# Side-chain edits to a minibinder against a VapC family toxin

The target is a type II toxin-antitoxin system VapC family toxin from a Planctomycetota bacterium.

Target sequence: MKLYIETSVPNMLYADDAPEKRRVTEVFFEWLDVCAHELFVSAVVAEEIGRAGEPKRTRMRRALEGVRVRTLSMTAQARQIARVYVEAGIVPVRYRNDAAHVAVAVWHRMDVVVSWNMEHLVKVSRIERFNQVNAVLGLPPIRIHTPEEVIDL

Starting binder sequence: DEDEEEAIEALFAFFGRLGPDFAAQAEALLGDEEAARRAVEALGAQLEEIREEADDDDDEETQRRLIKVVALKVFLERAIELQ

Folding the sequences together gives this model.
Amino acid sequence: MKLYIETSVPNMLYADDAPEKRRVTEVFFEWLDVCAHELFVSAVVAEEIGRAGEPKRTRMRRALEGVRVRTLSMTAQARQIARVYVEAGIVPVRYRNDAAHVAVAVWHRMDVVVSWNMEHLVKVSRIERFNQVNAVLGLPPIRIHTPEEVIDL
Amino acid sequence: DEDEEEAIEALFAFFGRLGPDFAAQAEALLGDEEAARRAVEALGAQLEEIREEADDDDDEETQRRLIKVVALKVFLERAIELQ
Repeated sequence: MKLYIETSVPNMLYADDAPEKRRVTEVFFEWLDVCAHELFVSAVVAEEIGRAGEPKRTRMRRALEGVRVRTLSMTAQARQIARVYVEAGIVPVRYRNDAAHVAVAVWHRMDVVVSWNMEHLVKVSRIERFNQVNAVLGLPPIRIHTPEEVIDL
Repeated sequence: DEDEEEAIEALFAFFGRLGPDFAAQAEALLGDEEAARRAVEALGAQLEEIREEADDDDDEETQRRLIKVVALKVFLERAIELQ
């Protein structure tokens, strides 16, 4: 499968307030090192990591370099898809980066978005709305799962 | 310029899915900026009307129509910005 690693995943490695999710995420990165899947991030992920303070920014970059991810480009088409997601009311405009993650993944034909963002991404009703838009635009459906769920696929 | 060309291609591809009449209409609108801006305003008004209906009617066809209007408006706005 082609797995898109959304920013909340490397961020969780360094979350002091969620030790259980942090441990699951550590296991996930060990699994990525030996899995047969293709791994991707995007310019949106790079931008979000770049806004983090040190030492978290450097640690997240090292974690992603360790699993040899490829970087997807933010194309004009992905930007327009993200604007459609926001204008359709799937996510609030202040969370437009969440729409951008899904749009980049869909445009580049990723199989799964991997995320801890249960508020805007890993939520059944939200995933259904994203895929309603994808169907209208003639785009393939996207799956969105937590790291724990992806390991069991 | 590469981003502009890509956005215009996406607009025409989307209009082509709606049929040849819509593709020709989209091309004509891009040749007349004032007409294109009026079309964006009309699509905005149509979108608000559909949103009121969607609150009272959640069927799949109404949602598909809303998404088509949103997509058309978003792509047309982008094409105008690139001119």

The site is a mostly helical surface, where the target's nonpolar Val84, Ala88, Val133, Val136 and Leu137 lie alongside polar Gln80, Arg83 and Glu87. The 83-residue binder meets it mainly through helices 1 and 4. All structures and effects come from computer prediction, with nothing measured in a laboratory.

Each candidate edits the binder and is compared with the best design so far. Only improvements are carried forward.

## 1. Ala7→Val

Ala7→Val is predicted to leave binding about the same. In helix 1, Ala7 has no steady target contact, and valine only grazes the target's Ala76, apparently adding too little to matter.

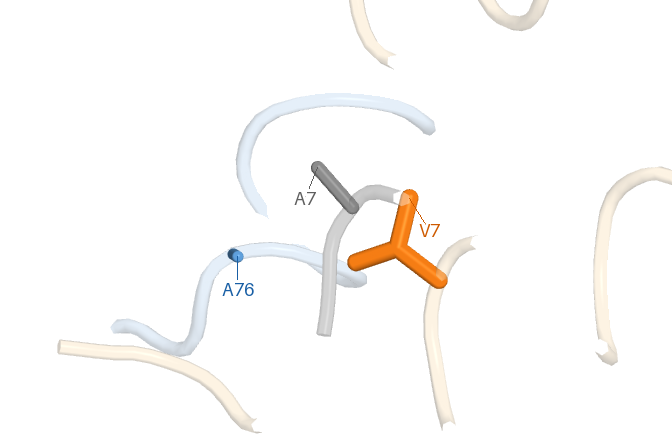
Ala7→Val near the target's Ala76, with the old side chain gray, the new one orange and target residues blue. These views use one predicted model apiece and draw its polar contacts as dashes; the text goes by what most predictions agree on, which may be fewer bonds.

## 2. Asp3→Trp

With Asp3→Trp, predicted binding is essentially unchanged. Asp3, early in helix 1, just brushes the target's Ala76, and tryptophan finds no steady contact despite its size. The position seems peripheral.

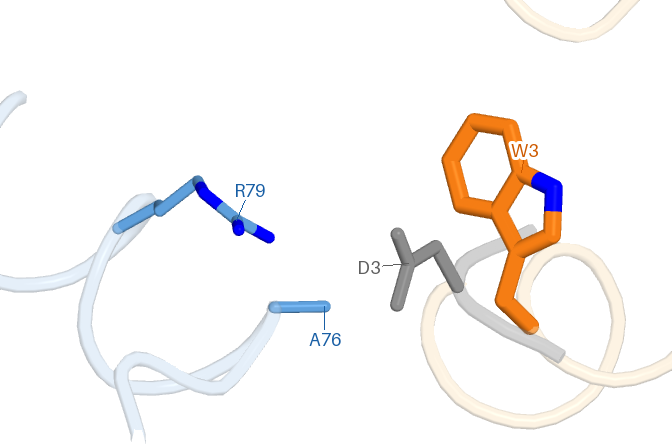
Asp3→Trp with the target's Ala76 and Arg79.

## 3. Leu66→Tyr

Leu66→Tyr is predicted to improve binding greatly and becomes the best design so far. Leu66 in helix 4 has no steady target contact, whereas tyrosine lightly touches the target's Glu87 and Ala88.

Elsewhere, binder Leu11 gains packing against Gln80 and binder Phe14 against Gln77. The binder's Arg51 loses its hydrogen bond to the Glu87 backbone, and its Arg78 approaches the like-charged Arg83. The ring's own contact is small, so the gain may reflect better seating of the whole binder.

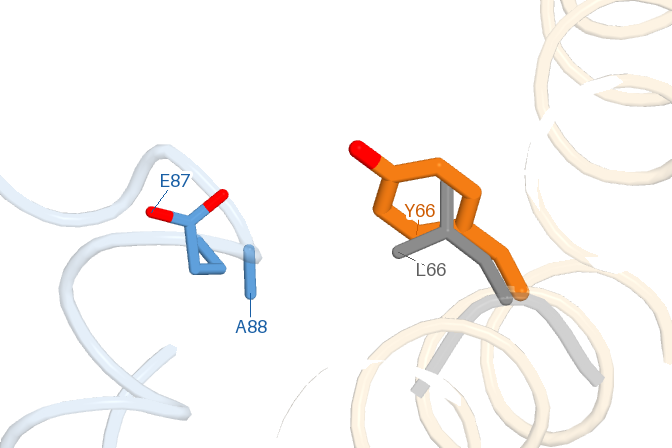
Leu66→Tyr beside the target's Glu87 and Ala88.

## 4. Phe14→Gln

A large loss of binding is predicted for Phe14→Gln. From helix 1, Phe14 packs against the target's Gln77, Gln80, Ile81 and Leu137, while glutamine holds no steady contact. Binder Leu11 also leaves Gln80. A flexible, polar side chain seems unable to replace the ring, even though binder Arg51 gains a hydrogen bond and salt bridge to Glu87.

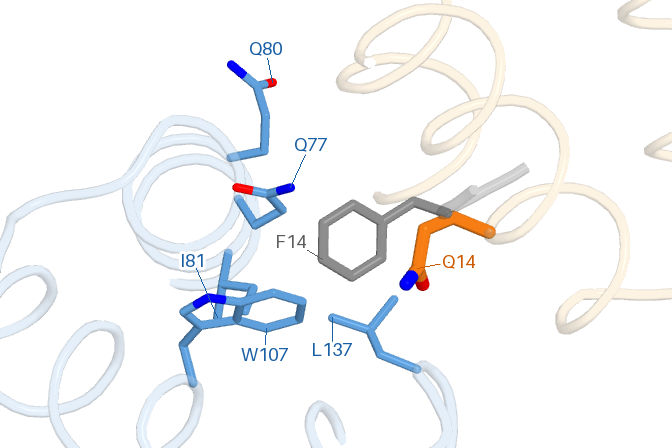
Phe14→Gln with the target's Gln77, Gln80, Ile81, Trp107 and Leu137.

## 5. Phe14→Trp

Phe14→Trp is predicted to impair binding severely. Tryptophan is aromatic but keeps none of phenylalanine's steady target contacts. Together with the glutamine result, this suggests that the position needs a particular size and shape as well as nonpolar character.

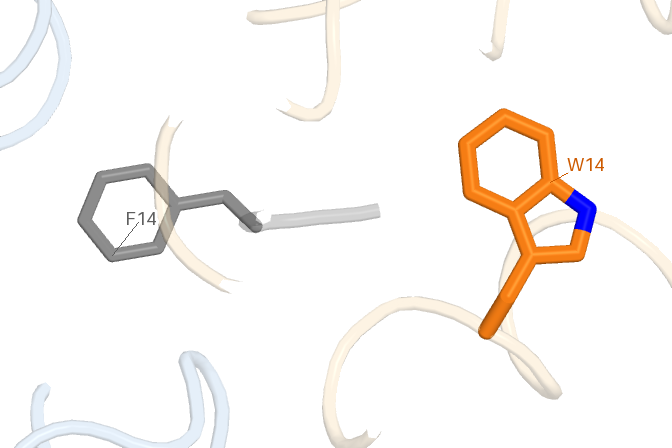
Phe14→Trp, with the old binder laid onto the new pose and no target residue near enough to draw.

## 6. Leu11→Val

Predicted binding falls sharply with Leu11→Val. Leu11 in helix 1 rests against the target's Gln80, and valine loses that contact. It is still nonpolar, but is shorter and branches next to the backbone, probably leaving it without the necessary reach.

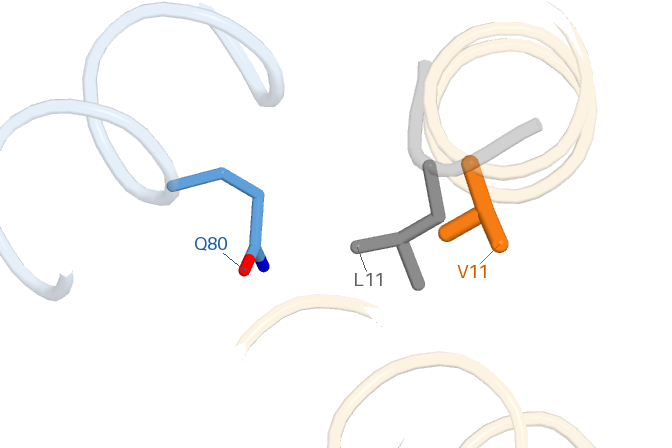
Leu11→Val opposite the target's Gln80.

## 7. Ala10→Glu

Ala10→Glu is predicted to impair binding. Ala10 in helix 1 sits against the target's Ala76 and Gln77, and glutamate retains only Gln77. Neighboring binder Leu11 loses Gln80, suggesting that the larger side chain disturbs the helix's close approach.

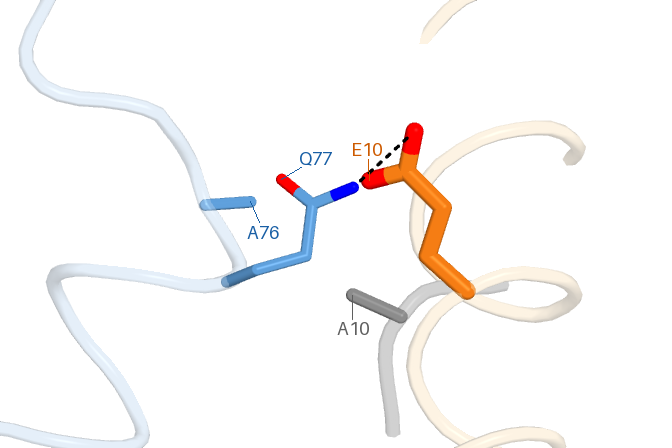
Ala10→Glu beside the target's Ala76 and Gln77.

## 8. Val70→Ala

For Val70→Ala, the prediction is much weaker binding. Both side chains at this helix 4 position pack against the target's Glu87 and Ala88, so the direct partners do not explain the loss. Alanine may fill the space less well, and binder Leu11 loses Gln80. Arg51 and Tyr66 of the binder gain contacts without compensating.

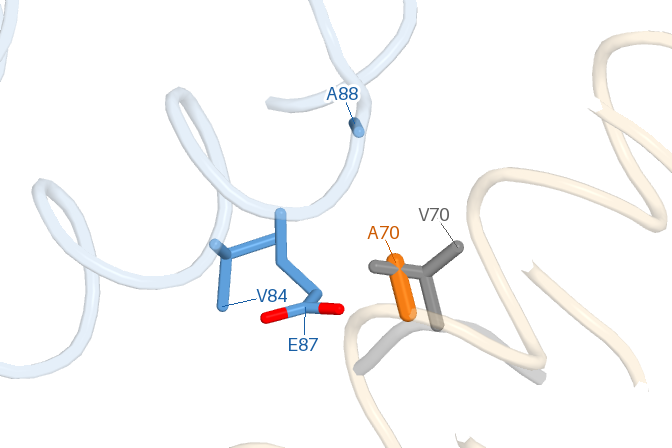
Val70→Ala with the target's Val84, Glu87 and Ala88.

## 9. Leu11→Thr

Leu11→Thr is predicted to impair binding markedly. Like valine, threonine fails to keep leucine's contact with the target's Gln80. The two substitutes share a short, branched shape, which points to shape more than polarity as the problem.

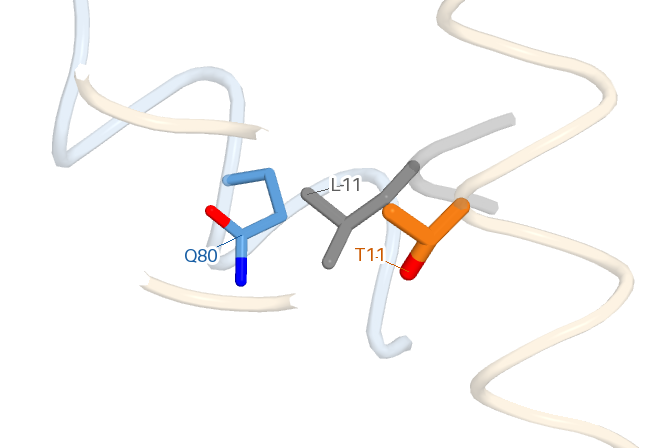
Leu11→Thr opposite the target's Gln80.

## 10. Arg64→Phe

Arg64→Phe brings a large predicted loss of binding. Arg64 in helix 4 lies against the target's Val136, plausibly through the nonpolar part of its flexible chain. With phenylalanine, the binder cannot be placed confidently, so no specific contact can be blamed.

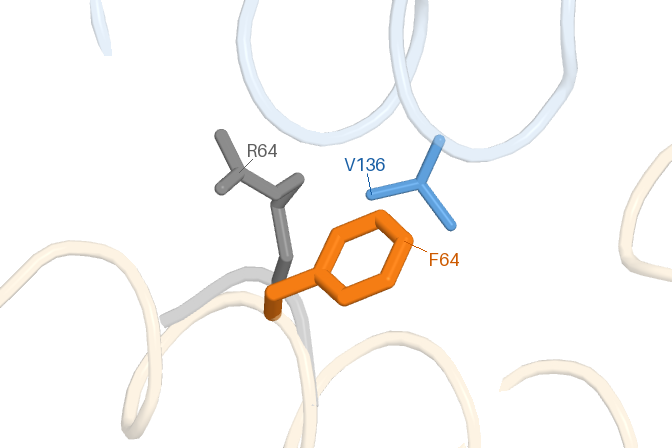
Arg64→Phe near the target's Val136.

## 11. Phe75→Val

Binding is predicted to be far weaker with Phe75→Val. The ring of Phe75 in helix 4 packs against the target's Gln80, Val84 and Leu137. Valine makes no steady contact, probably because it cannot span this largely nonpolar patch.

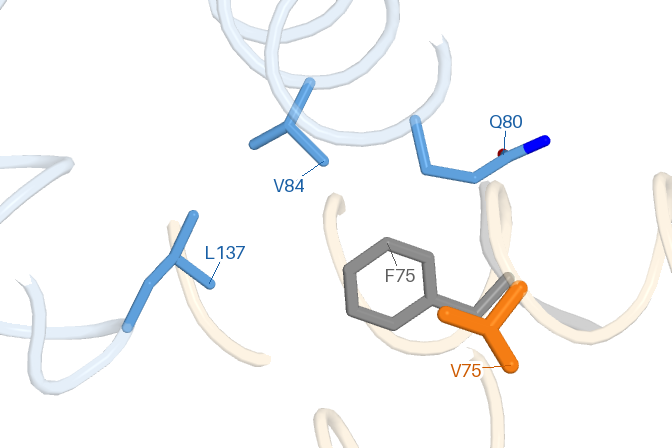
Phe75→Val with the target's Gln80, Val84 and Leu137.

## 12. Phe75→Met

Phe75→Met is predicted to impair binding greatly. Methionine is longer than valine, yet it also loses the target's Gln80, Val84 and Leu137. Both results suggest that the broad, rigid ring supplies something a nonpolar chain alone does not.

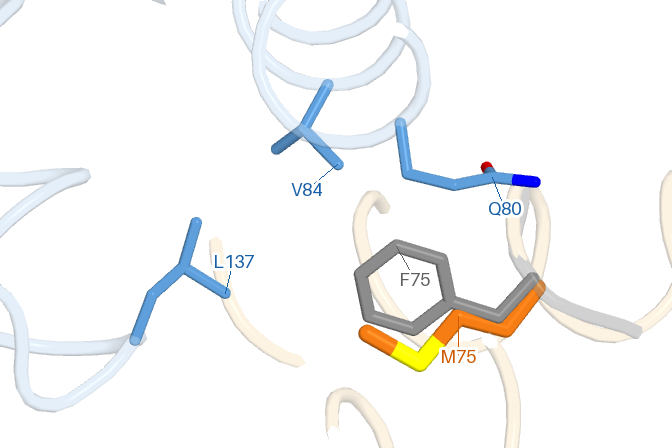
Phe75→Met with the target's Gln80, Val84 and Leu137.

## 13. Val74→Ala

The edit Val74→Ala is predicted to impair binding. Val74 in helix 4 packs against the target's Arg83, Val84 and Glu87, and alanine keeps only Arg83. A backbone hydrogen bond to Gln80 appears, as does a salt bridge from binder Glu77 to Arg83, but these apparently cannot replace the lost packing.

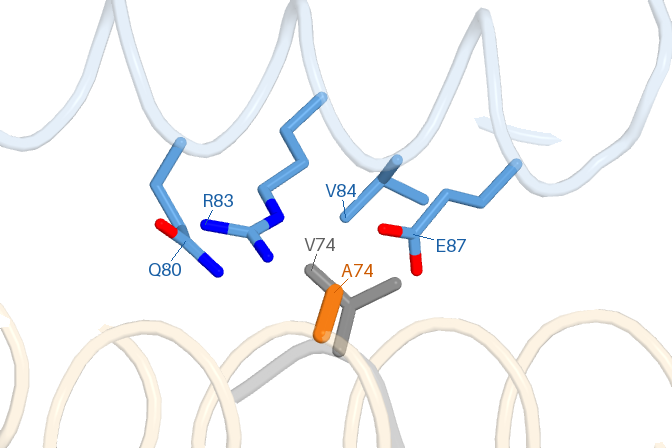
Val74→Ala among the target's Gln80, Arg83, Val84 and Glu87.

## 14. Arg17→Ala

Weaker binding is predicted for Arg17→Ala. Arg17 in helix 1 packs against the target's Leu137 and hydrogen-bonds to the backbone of Leu137 and Gly138. Alanine retains the packing but has no side-chain donor, so the missing hydrogen bonds are the likely cost.

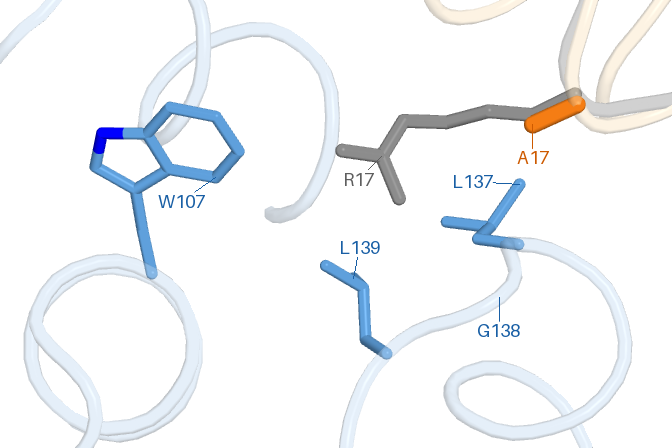
Arg17→Ala with the target's Trp107, Leu137, Gly138 and Leu139.

## 15. Ala7→Glu

Ala7→Glu is predicted to improve binding and joins Tyr66 in the best design so far. In this background Ala7 grazes the target's Ala76, whereas glutamate packs against it. Binder Leu11 gains Gln77, and binder Arg51, in helix 3, forms a salt bridge and backbone hydrogen bond with Glu87.

Glutamate's reach may help, as it forms no salt bridge of its own with the target. The shorter valine had no clear effect, although it was tried before Tyr66 was present.

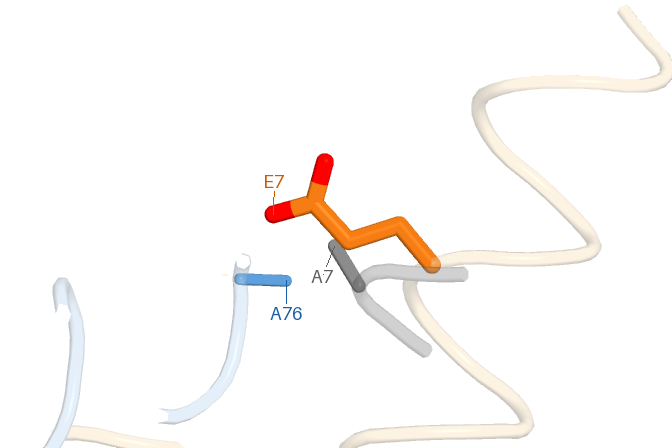
Ala7→Glu beside the target's Ala76.

## 16. Tyr66→Phe

Tyr66→Phe makes little difference to predicted binding, and tyrosine stays. Tyr66 now packs against the target's Ala88 and hydrogen-bonds to its backbone. Phenylalanine keeps the packing without the bond, suggesting that the ring matters more than the hydroxyl.

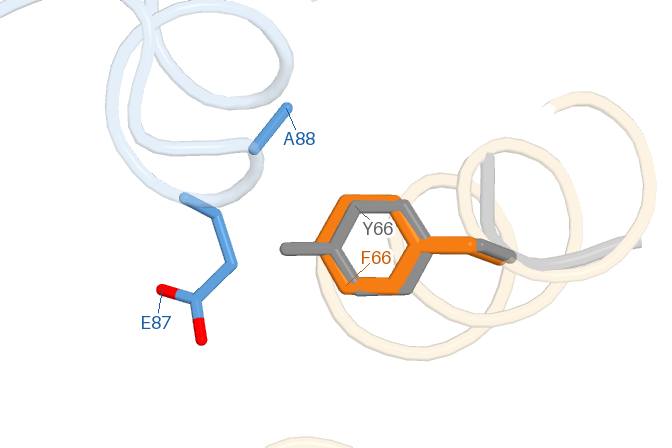
Tyr66→Phe beside the target's Glu87 and Ala88.

## 17. Ala10→Ile

Ala10→Ile is predicted to impair binding. Isoleucine packs against the target's Gln77, which alanine now only brushes. However, binder Leu11 loses Ala76 and Gln77, and binder Phe14 loses Trp107 while gaining Gln80. As with glutamate, extra bulk here seems to displace useful neighboring contacts.

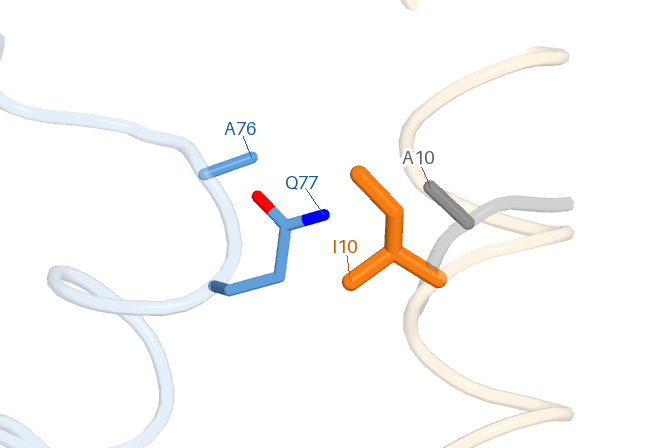
Ala10→Ile beside the target's Ala76 and Gln77.

## 18. Phe15→Met

Predicted binding weakens with Phe15→Met. Phe15 in helix 1 packs against the target's Gln80 and Val84, while methionine has no steady contact. Binder Leu11 also loses Ala76 and Gln77, and binder Phe14 loses Leu139. The ring may both cover the target and help position its helix.

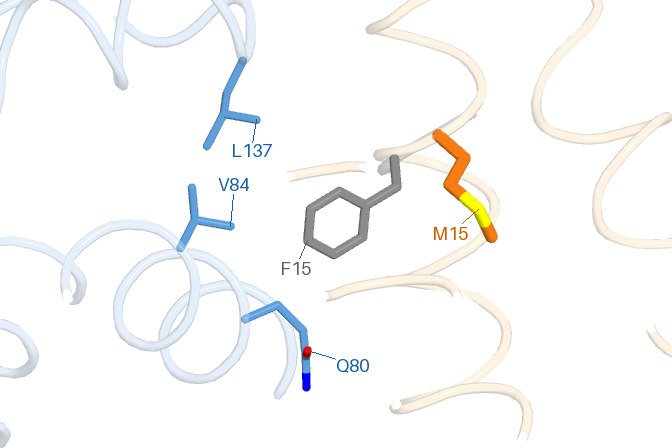
Phe15→Met with the target's Gln80, Val84 and Leu137.

## The best design and what the target favors

The best design overall is candidate 15, carrying Ala7→Glu/Leu66→Tyr. It is predicted to bind far better than the starting design, and its interface is modelled with confidence.

Final binder sequence: DEDEEEEIEALFAFFGRLGPDFAAQAEALLGDEEAARRAVEALGAQLEEIREEADDDDDEETQRRYIKVVALKVFLERAIELQ

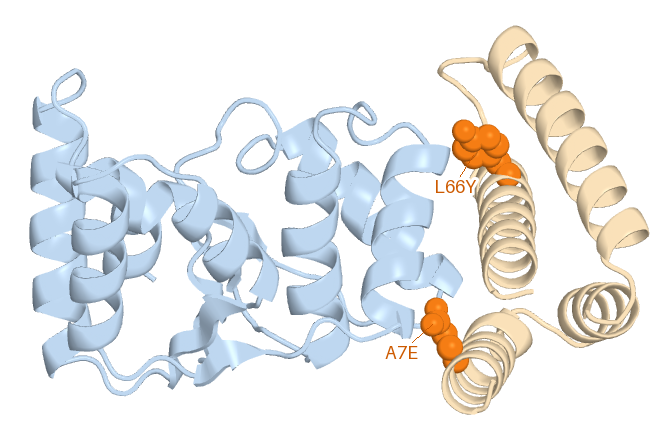
The final complex, with the target pale blue, the binder pale orange and the side chains changed from the start as orange spheres.

The predictions favor close packing by two binder helices. In helix 1, they favor leucine at 11, reaching the target's Ala76, Gln77 and Gln80, and phenylalanine at 14, against Gln77, Ile81, Trp107 and Leu139. Phenylalanine at 15 covers Gln80 and Val84. Position 10 does best small, position 7 benefits from glutamate, and position 17 prefers arginine to alanine.

In helix 4, the predictions favor an aromatic ring at 66 against the target's Ala88, and valine over alanine at 70 and 74, along Val84 and Glu87. Arginine at 64 and phenylalanine at 75 are worth keeping, although Phe75 is not among the final model's main contacts. Binder Arg51 and Lys73 form salt bridges with the target's Glu87, and binder Glu81 with Arg83, but these positions were not varied.

The changes to avoid are shortening Leu11, Val70 or Val74, enlarging Ala10, putting phenylalanine at 64, and replacing the phenylalanines at 14, 15 or 75, even with other nonpolar residues. In these predictions, a salt bridge gained elsewhere does not make up for lost packing.